Mutational analysis of an antibody Fv designed against a Rha family regulator

The target was a Rha family transcriptional regulator from Pseudomonadota, possibly a single domain of the protein.

Target sequence: MDDPNAIINKLGGTSAVAQIFNIKPGSVSEWRHTGIPPARLMYLRLAHPEIFSNVPTESKPRDRAASPA

Starting Fv: VH: EVQLVESGGGLVQPGGSLRLSCAASGFTFSRRGMNWVRQAPGKGLEWVGEITNELVDYTTHYAESVKGRFTISRDDSKNSLYLQMNSLKTEDTAVYYCAREQEYSGYEDDPDDGTDPWGQGTTVTVSS VL: DIVMTQTPLSLSVTPGQPASISCKSSQSLLDDDGINYLNWVLQKPGQSPQRLIYEASNRASGVPDRFSGSGSGTDFTLKISRVEAEDVGVYYCMQWLWADTFGQGTKLEIK

Predicted complex (target, then binder):
Amino acid sequence: MDDPNAIINKLGGTSAVAQIFNIKPGSVSEWRHTGIPPARLMYLRLAHPEIFSNVPTESKPRDRAASPA
Amino acid sequence: EVQLVESGGGLVQPGGSLRLSCAASGFTFSRRGMNWVRQAPGKGLEWVGEITNELVDYTTHYAESVKGRFTISRDDSKNSLYLQMNSLKTEDTAVYYCAREQEYSGYEDDPDDGTDPWGQGTTVTVSS
Amino acid sequence: DIVMTQTPLSLSVTPGQPASISCKSSQSLLDDDGINYLNWVLQKPGQSPQRLIYEASNRASGVPDRFSGSGSGTDFTLKISRVEAEDVGVYYCMQWLWADTFGQGTKLEIK
């Protein structure tokens, strides 16, 4: 299992995770030490499965072909 | 443009109750946490409390000075934030502002790089 | 709670001269990613507060470049390189790492 720091960093850091959950950045900073609460971790696994996969993400820059242009 | 409009202020006696409203527009209200901040006459700004979004089950937090007497709620279908104030004290006399919770500017939906407007405020006077 | 301490609490400045306001926090506002959760807010007479500086050093939209913020961790400074009449009001630092807290405010007046 990934440690909380690895998960938080893969999601873009403390402020990014705070924004995902609409919580104070200090709470996420604290999670780096105490661990991500189980309910929050479960949400992240569902919403951001790519950071928990052992299989490299298929998408290269080309997946941004979903850009409307 | 982002707009926040507070209402519901007035004159009330100590021990009374009052409910403030904040109408929001110009952004996705349901995704943002919200704050109440107050300013007593001639004094500085004081954070009153916050409410989170649906993802975090609308969790609330309050300043110690109001805990147990004030309740923050929201109705995302009406883009509205509320402050129920009970057991009012003369010390609660202030202009009350609603404001969006701060977000890091480098992520999603930062329309103004921190041009994060407050409302005009609504005045609550607690006086016998 | 994080205590925010501003100095000076009052400042009287001749137009065209610089001004500097200090803000100290009781604990570091710097996270592991190098972000300082510190904003500066101005409340002009009779108006609602408006954000001037976010994340210690970034000017909010529409804020003149004579305003600058600096500092990190526990010590922060707001500078106005040339004070103008429109700059009068009360300046607050605020932290948002935890439950928001404000400094006491610094009232800026023109001499």
């Amino acid at each position: 299992m990934d440690d909380p720091n690895a998960i938080i960093n893969k999601l873009g850091g403390t402020s990014a995770v705070a924004q995902i959950f609409n919580i104070k950045p200090g709470s996420v900073s604290e999670w780096r030490h105490t661990g991500i609460p189980p309910a929050r971790l479960m949400y992240l696994r569902l919403a951001h499965p790519e950071i928990f996969s052992n299989v490299p993400t298929e998408s290269k820059p080309r997946d941004r072909a979903a850009s409307p242009a | 443009e982002v707009q926040l409009v507070e209402s519901g202020g007035g004159l009330v006696q100590p021990g009374g109750s009052l409910r403030l409203s904040c109408a929001a527009s110009g952004f996705t209200f349901s995704r943002r946490g919200m704050n109440w901040v107050r300013q007593a006459p001639g004094k500085g700004l004081e954070w009153v409390g916050e409410i989170t979004n649906e993802l975090v089950d609308y969790t609330t937090h309050y300043a110690e000075s109001v805990k147990g007497r004030f309740t923050i709620s929201r109705d995302d279908s009406k883009n509205s934030l509320y402050l129920q104030m009970n057991s009012l004290k003369t010390e609660d006399t202030a202009v009350y502002y609603c404001a969006r919770e701060q977000e890091y500017s480098g992520y999603e939906d930062d329309p103004d790089d921190g041009t994060d407007p407050w409302g005009q405020g609504t005045t609550v006077t607690v006086s016998s | 709670d994080i205590v925010m301490t501003q100095t000076p609490l009052s400042l009287s400045v001749t137009p065209g001269q610089p001004a500097s306001i200090s803000c100290k926090s009781s604990q570091s506002l710097l996270d592991d990613d190098g972000i300082n959760y510190l904003n500066w807010v101005l409340q002009k007479p009779g108006q609602s507060p408006q954000r001037l500086i976010y994340e210690a050093s970034n000017r909010a939209s529409g804020v003149p470049d004579r305003f600058s913020g600096s500092g990190s961790g526990t010590d922060f400074t707001l500078k106005i390189s040339r004070v103008e009449a429109e700059d009068v009001g009360v300046y607050y630092c605020m932290q948002w790492l935890w439950a928001d807290t404000f400094g006491q405010g610094t009232k800026l007046e023109i001499k």

The site comprised helices and loops, chiefly from Gly12 to Ser27, together with Arg32, Arg40 and Tyr43. Antibody residues are marked HC (heavy chain) or LC (light chain) and numbered sequentially along each chain; unmarked residues belong to the target. All structures and binding effects came from computation rather than experiment. Each variant was built on the best design so far, the incumbent, and its mutations were carried forward only where stated.

1. HC p.Thr52Tyr/p.Leu55Tyr altered CDR-H2, where the threonine grazed Asn22 and the leucine lay against Phe21 and Tyr43. Predicted binding was essentially unchanged. HC Tyr52 met Ile23 and Lys24 and hydrogen-bonded to the Lys24 backbone, whereas HC Tyr55 only brushed Arg40. A gain at one position may have offset a loss at the other.

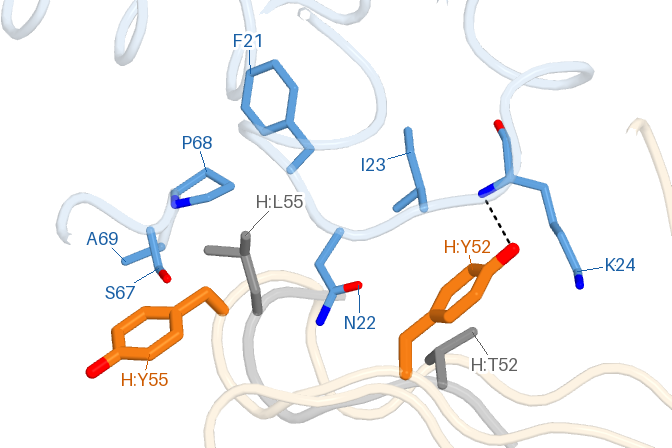
HC p.Thr52Tyr/p.Leu55Tyr, with old side chains in gray, new ones in orange and target residues, including Phe21, Asn22, Ile23 and Lys24, in blue. Each close-up shows one of several predicted models, with close polar atoms joined by dashes; some don't hold up in repeat predictions, and the text doesn't count them.

2. LC p.Trp98Ser removed a CDR-L3 ring that rested on Gly26, Ser27 and Glu30. The mutation was predicted to improve binding greatly, and this variant became the incumbent. The serine scarcely reached Lys24, but HC Asn35 gained a hydrogen bond to Lys24, HC Asn53 gained one to the Phe21 backbone, and HC Thr52 settled against Ile23. The bulky tryptophan had probably kept the heavy chain from seating closely.

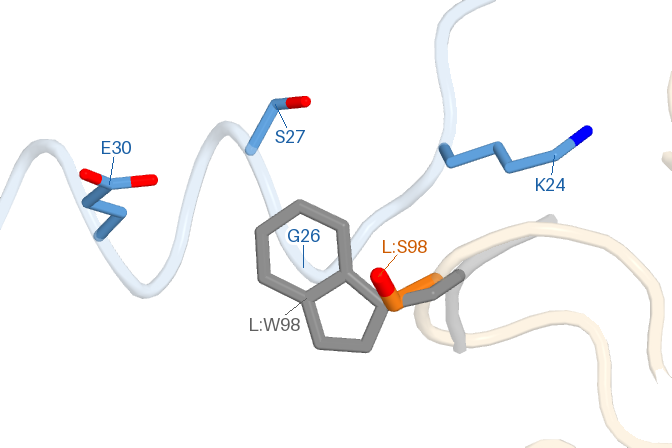
LC p.Trp98Ser with target Lys24, Gly26, Ser27 and Glu30.

3. HC p.Tyr107Ala truncated a CDR-H3 tyrosine in contact with Ala16 and Gln19. By the model, the variant was about as likely to bind as the incumbent. Alanine still touched Gln19, suggesting that the ring added little in this setting.

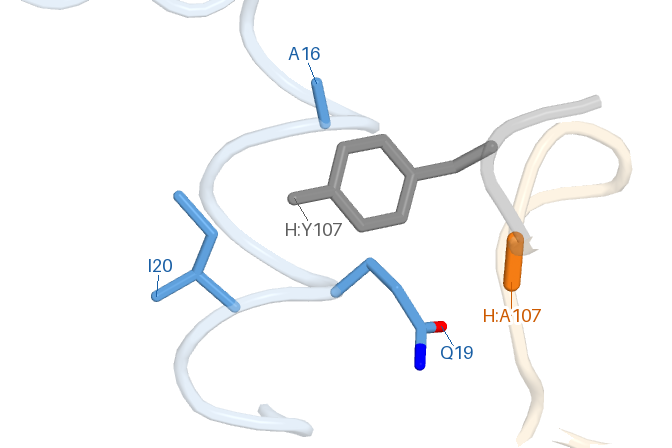
HC p.Tyr107Ala with target Ala16, Gln19 and Ile20.

4. LC p.Ala99Leu enlarged a CDR-L3 residue at the fringe of Lys24. A severe impairment of binding was predicted. Leucine engaged Lys24 no better, while the HC Asn35 hydrogen bond and HC Glu50 packing with that lysine disappeared, as did the contact between HC Thr52 and Ile23. The added bulk apparently disturbed the fit of the heavy chain.

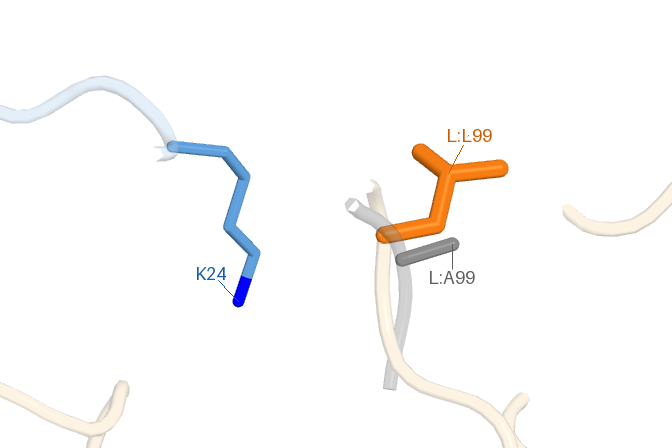
LC p.Ala99Leu with target Lys24, the previous binder superimposed on the new pose.

5. LC p.Ala99Trp put an aromatic side chain in place of the same alanine near Lys24. This variant was far less likely to bind, by the model. No reliable binding arrangement emerged, so its contacts could not be interpreted. Together with the leucine result, this suggested that the position had little spare room.

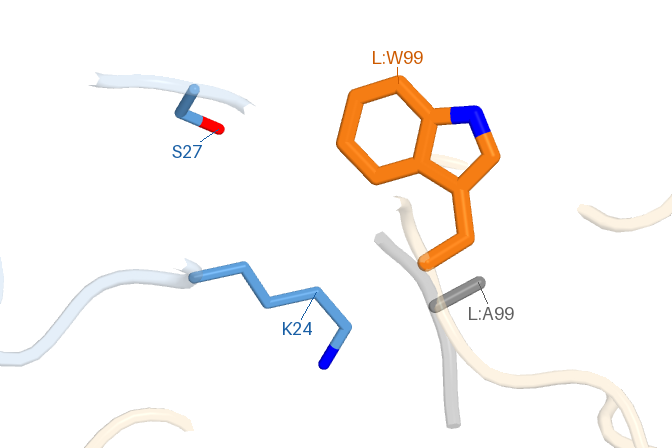
LC p.Ala99Trp with target Lys24 and Ser27.

6. HC p.Arg32His/p.Tyr107Val replaced a CDR-H1 arginine that skimmed Asn22 and the tyrosine lying on Ala16 and Gln19. The pair was predicted to impair binding greatly. Histidine remained marginal, valine made no consistent contact, and HC Glu103 lost its hold on Gln19. That loss may have mattered, but neither mutation could be blamed individually.

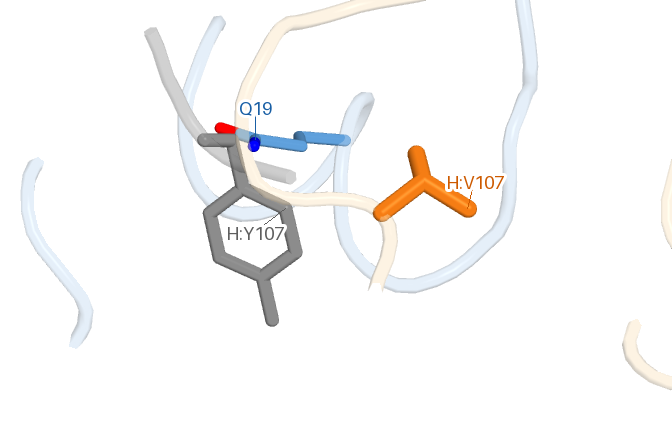
HC p.Tyr107Val with target Gln19, the previous binder superimposed on the new pose.

7. LC p.Tyr37Phe/p.Ser98Gly removed the hydroxyl from a CDR-L1 tyrosine touching Ser15 and Pro25, and the side chain from the serine near Lys24. By the model, binding became less likely. Phenylalanine retained only Pro25, glycine stayed peripheral, and several heavy-chain contacts with Ile23 and Lys24 were lost. Either the missing tyrosine hydroxyl or a more flexible CDR-L3 could have been responsible.

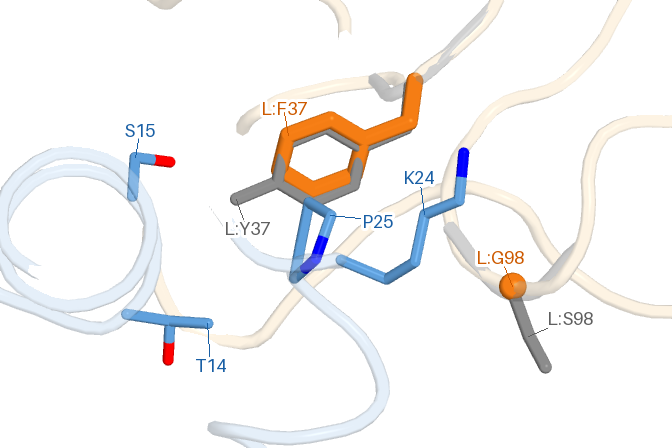
LC p.Tyr37Phe/p.Ser98Gly with target Thr14, Ser15, Lys24 and Pro25.

8. LC p.Asp32His replaced a CDR-L1 aspartate that hydrogen-bonded to Thr14 and formed a salt bridge with target Arg32. It was predicted to impair binding. Histidine merely leaned on the arginine. Although LC Asp33 took over both polar interactions, HC Asn53 lost its bond to the Phe21 backbone, so the neighbouring carboxylate seemed an imperfect substitute.

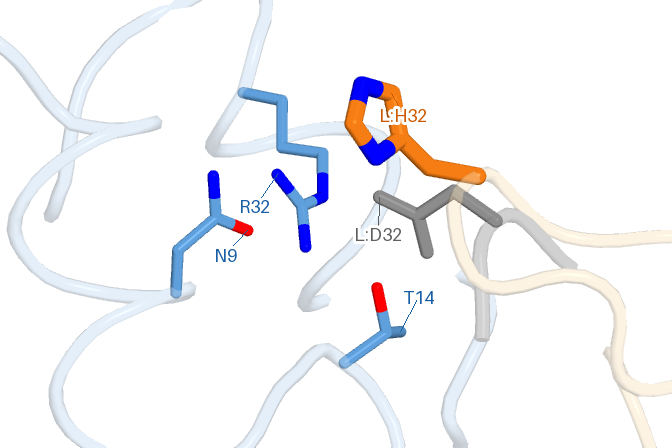
LC p.Asp32His with target Asn9, Thr14 and Arg32.

9. HC p.Val56Ala shortened a CDR-H2 valine that nestled against Phe21, Ile23 and Arg40, its backbone hydrogen-bonded to the arginine. The model made this variant less likely to bind. Alanine only grazed Phe21 and Asn22, and the Fv shifted, trading contacts around Asn22 and losing some with Lys24. The branched valine had probably anchored the loop on this largely hydrophobic patch.

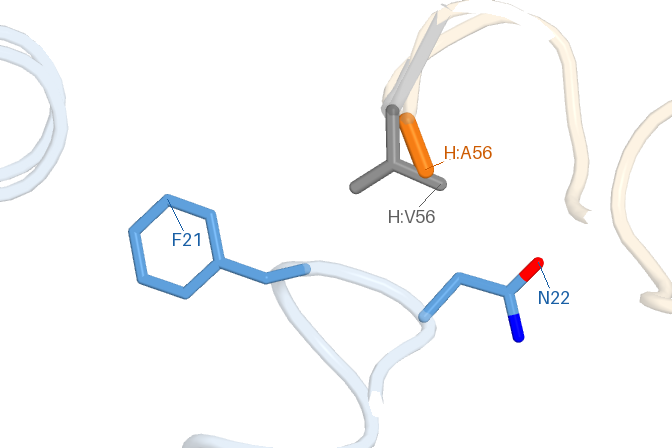
HC p.Val56Ala with target Phe21 and Asn22, the previous binder superimposed on the new pose.

10. HC p.Leu55Trp enlarged the leucine lying against Phe21 and Tyr43. Binding was predicted to be greatly impaired. The complex could not be modelled with confidence, leaving no dependable contacts to explain the result. Tryptophan may have been too large for a surface that accommodated leucine.

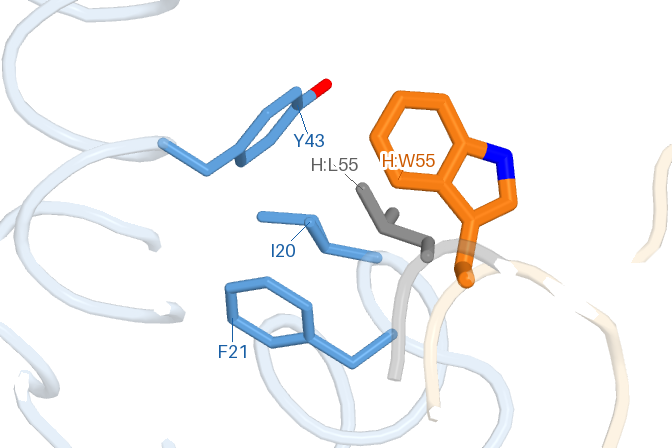
HC p.Leu55Trp with target Ile20, Phe21 and Tyr43.

11. HC p.Thr52Tyr, this time alone, replaced a threonine that now rested on Ile23. It was predicted to improve binding and joined LC Ser98 in the incumbent. Tyrosine kept the Ile23 contact and added a hydrogen bond to the Lys24 backbone, plausibly through its longer reach. HC Tyr55 may have masked this benefit in variant 1, although that variant also still carried LC Trp98.

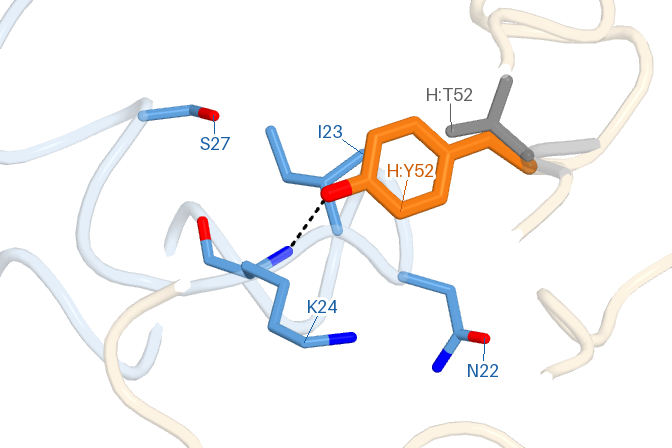
HC p.Thr52Tyr with target Asn22, Ile23, Lys24 and Ser27, the previous binder superimposed on the new pose.

12. HC p.Tyr104Pro/p.Ser105Ala altered CDR-H3, where the tyrosine covered Ser15 and Ala16 and bonded through its backbone to Gln19, while the serine had no lasting target contact. By the model, the variant was more likely to bind, and both mutations were retained. Proline lay against Ser15 and Gln19, and alanine remained unengaged. HC Tyr107 gained contact with Ser15 and a backbone hydrogen bond to Gln19, while HC Arg31 bonded to the Ile20 backbone. Proline may have stiffened the loop in a favourable shape, but the two mutations were not tested separately.

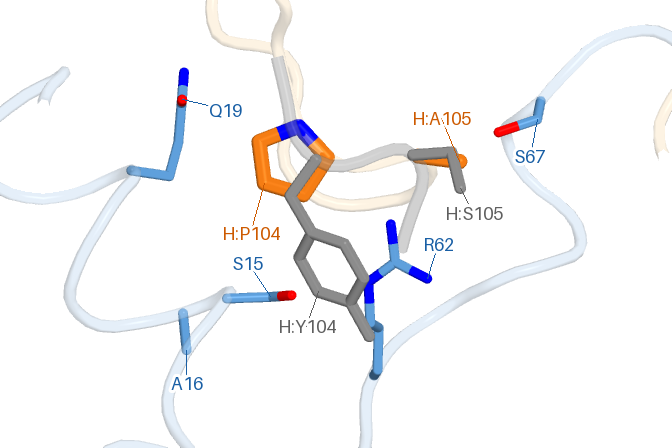
HC p.Tyr104Pro/p.Ser105Ala with target residues including Ser15, Ala16 and Gln19.

13. HC p.Glu103Arg/LC p.Leu97Phe reversed the charge of a CDR-H3 glutamate hydrogen-bonded to Gln19 and enlarged a CDR-L3 leucine resting on Pro25 and Gly26. Together they were predicted to impair binding. Arginine hardly reached Gln19 or Asn22, and HC Arg31 lost its bonds to the Gln19 and Ile20 backbone. Phenylalanine preserved the leucine's contacts and added Ser29. The losses clustered around Gln19, though this variant alone could not establish their cause.

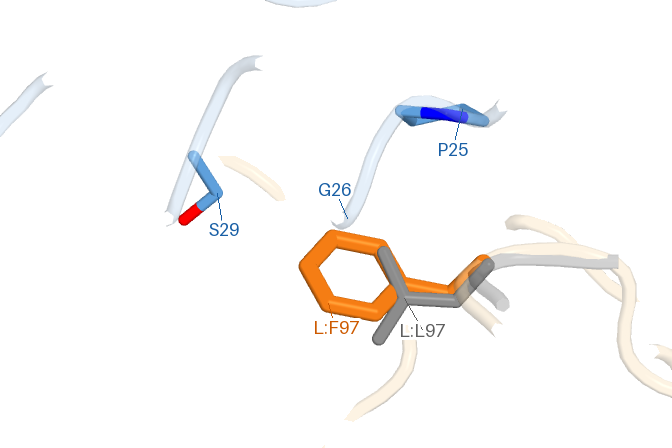
LC p.Leu97Phe with target Pro25, Gly26 and Ser29.

14. LC p.Leu97Phe alone replaced the leucine that touched Pro25 and Gly26 and shared a backbone-to-backbone hydrogen bond with the latter. No appreciable change in binding was predicted. Phenylalanine kept these interactions and again reached Ser29, while the hydrogen bonds from HC Arg31 to Ile20 and LC Tyr37 to Ser15 lapsed. Either hydrophobic side chain appeared adequate here.

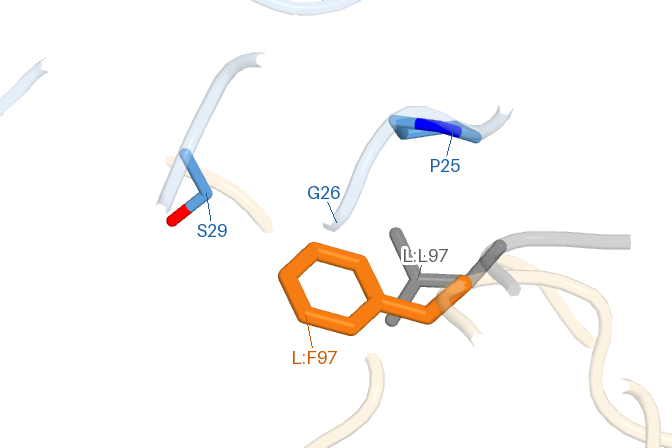
LC p.Leu97Phe with target Pro25, Gly26 and Ser29.

15. HC p.Glu103Arg alone exchanged the glutamate that lay against Gln19 and hydrogen-bonded to it. The variant was less likely to bind, by the model, implicating this mutation in variant 13. Arginine again made only glancing contacts, HC Arg31 lost its bonds to the target backbone, and HC Gly33 lost its bond to Asn22. A long, positive side chain probably disrupted the polar network that glutamate had supported.

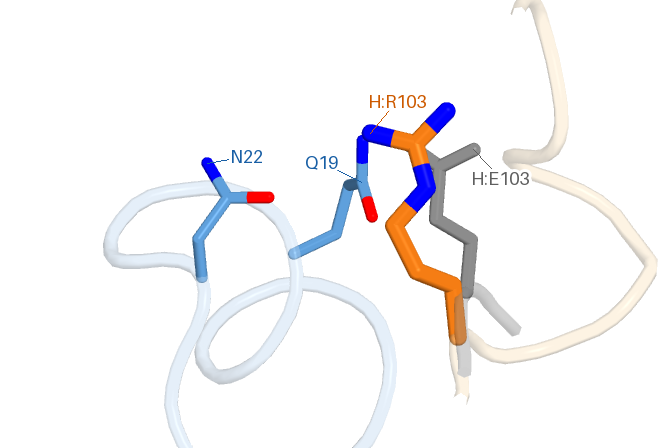
HC p.Glu103Arg with target Gln19 and Asn22.

The best design overall was variant 12, carrying HC p.Thr52Tyr/p.Tyr104Pro/p.Ser105Ala and LC p.Trp98Ser. By the model, it was far more likely to bind than the starting Fv, although its interface was predicted with only moderate confidence.

Final Fv: VH: EVQLVESGGGLVQPGGSLRLSCAASGFTFSRRGMNWVRQAPGKGLEWVGEIYNELVDYTTHYAESVKGRFTISRDDSKNSLYLQMNSLKTEDTAVYYCAREQEPAGYEDDPDDGTDPWGQGTTVTVSS VL: DIVMTQTPLSLSVTPGQPASISCKSSQSLLDDDGINYLNWVLQKPGQSPQRLIYEASNRASGVPDRFSGSGSGTDFTLKISRVEAEDVGVYYCMQWLSADTFGQGTKLEIK

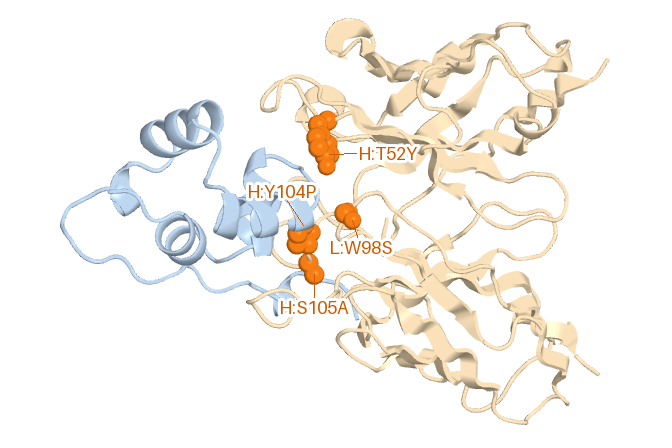
The final complex, with the target in pale blue, the Fv in pale orange and side chains that differ from the start as orange spheres.

The predictions favoured a binder that met the target's basic residues with carboxylates. HC Glu50, HC Glu101 and LC Asp100 surrounded Lys24, HC Asp57 paired with Arg40, and LC Asp32 paired with Arg32, although only the last pairing was probed by mutation. Medium-sized aliphatic residues, HC Leu55 and HC Val56, suited the patch around Phe21, with HC Tyr52 spanning Ile23 and the Lys24 backbone. Gln19 was best served by HC Glu103 followed by the proline and alanine pair. Pro25 was covered by LC Tyr37, LC Trp96 and either leucine or phenylalanine at LC 97.

The predictions also favoured small residues near Lys24, namely serine at LC 98 and alanine at LC 99. They disfavoured bulk at those positions, tryptophan at HC 55, alanine at HC 56, histidine at LC 32 and arginine at HC 103. On this target, a side chain's own contacts appeared to help only if it also let the surrounding loops settle onto the site.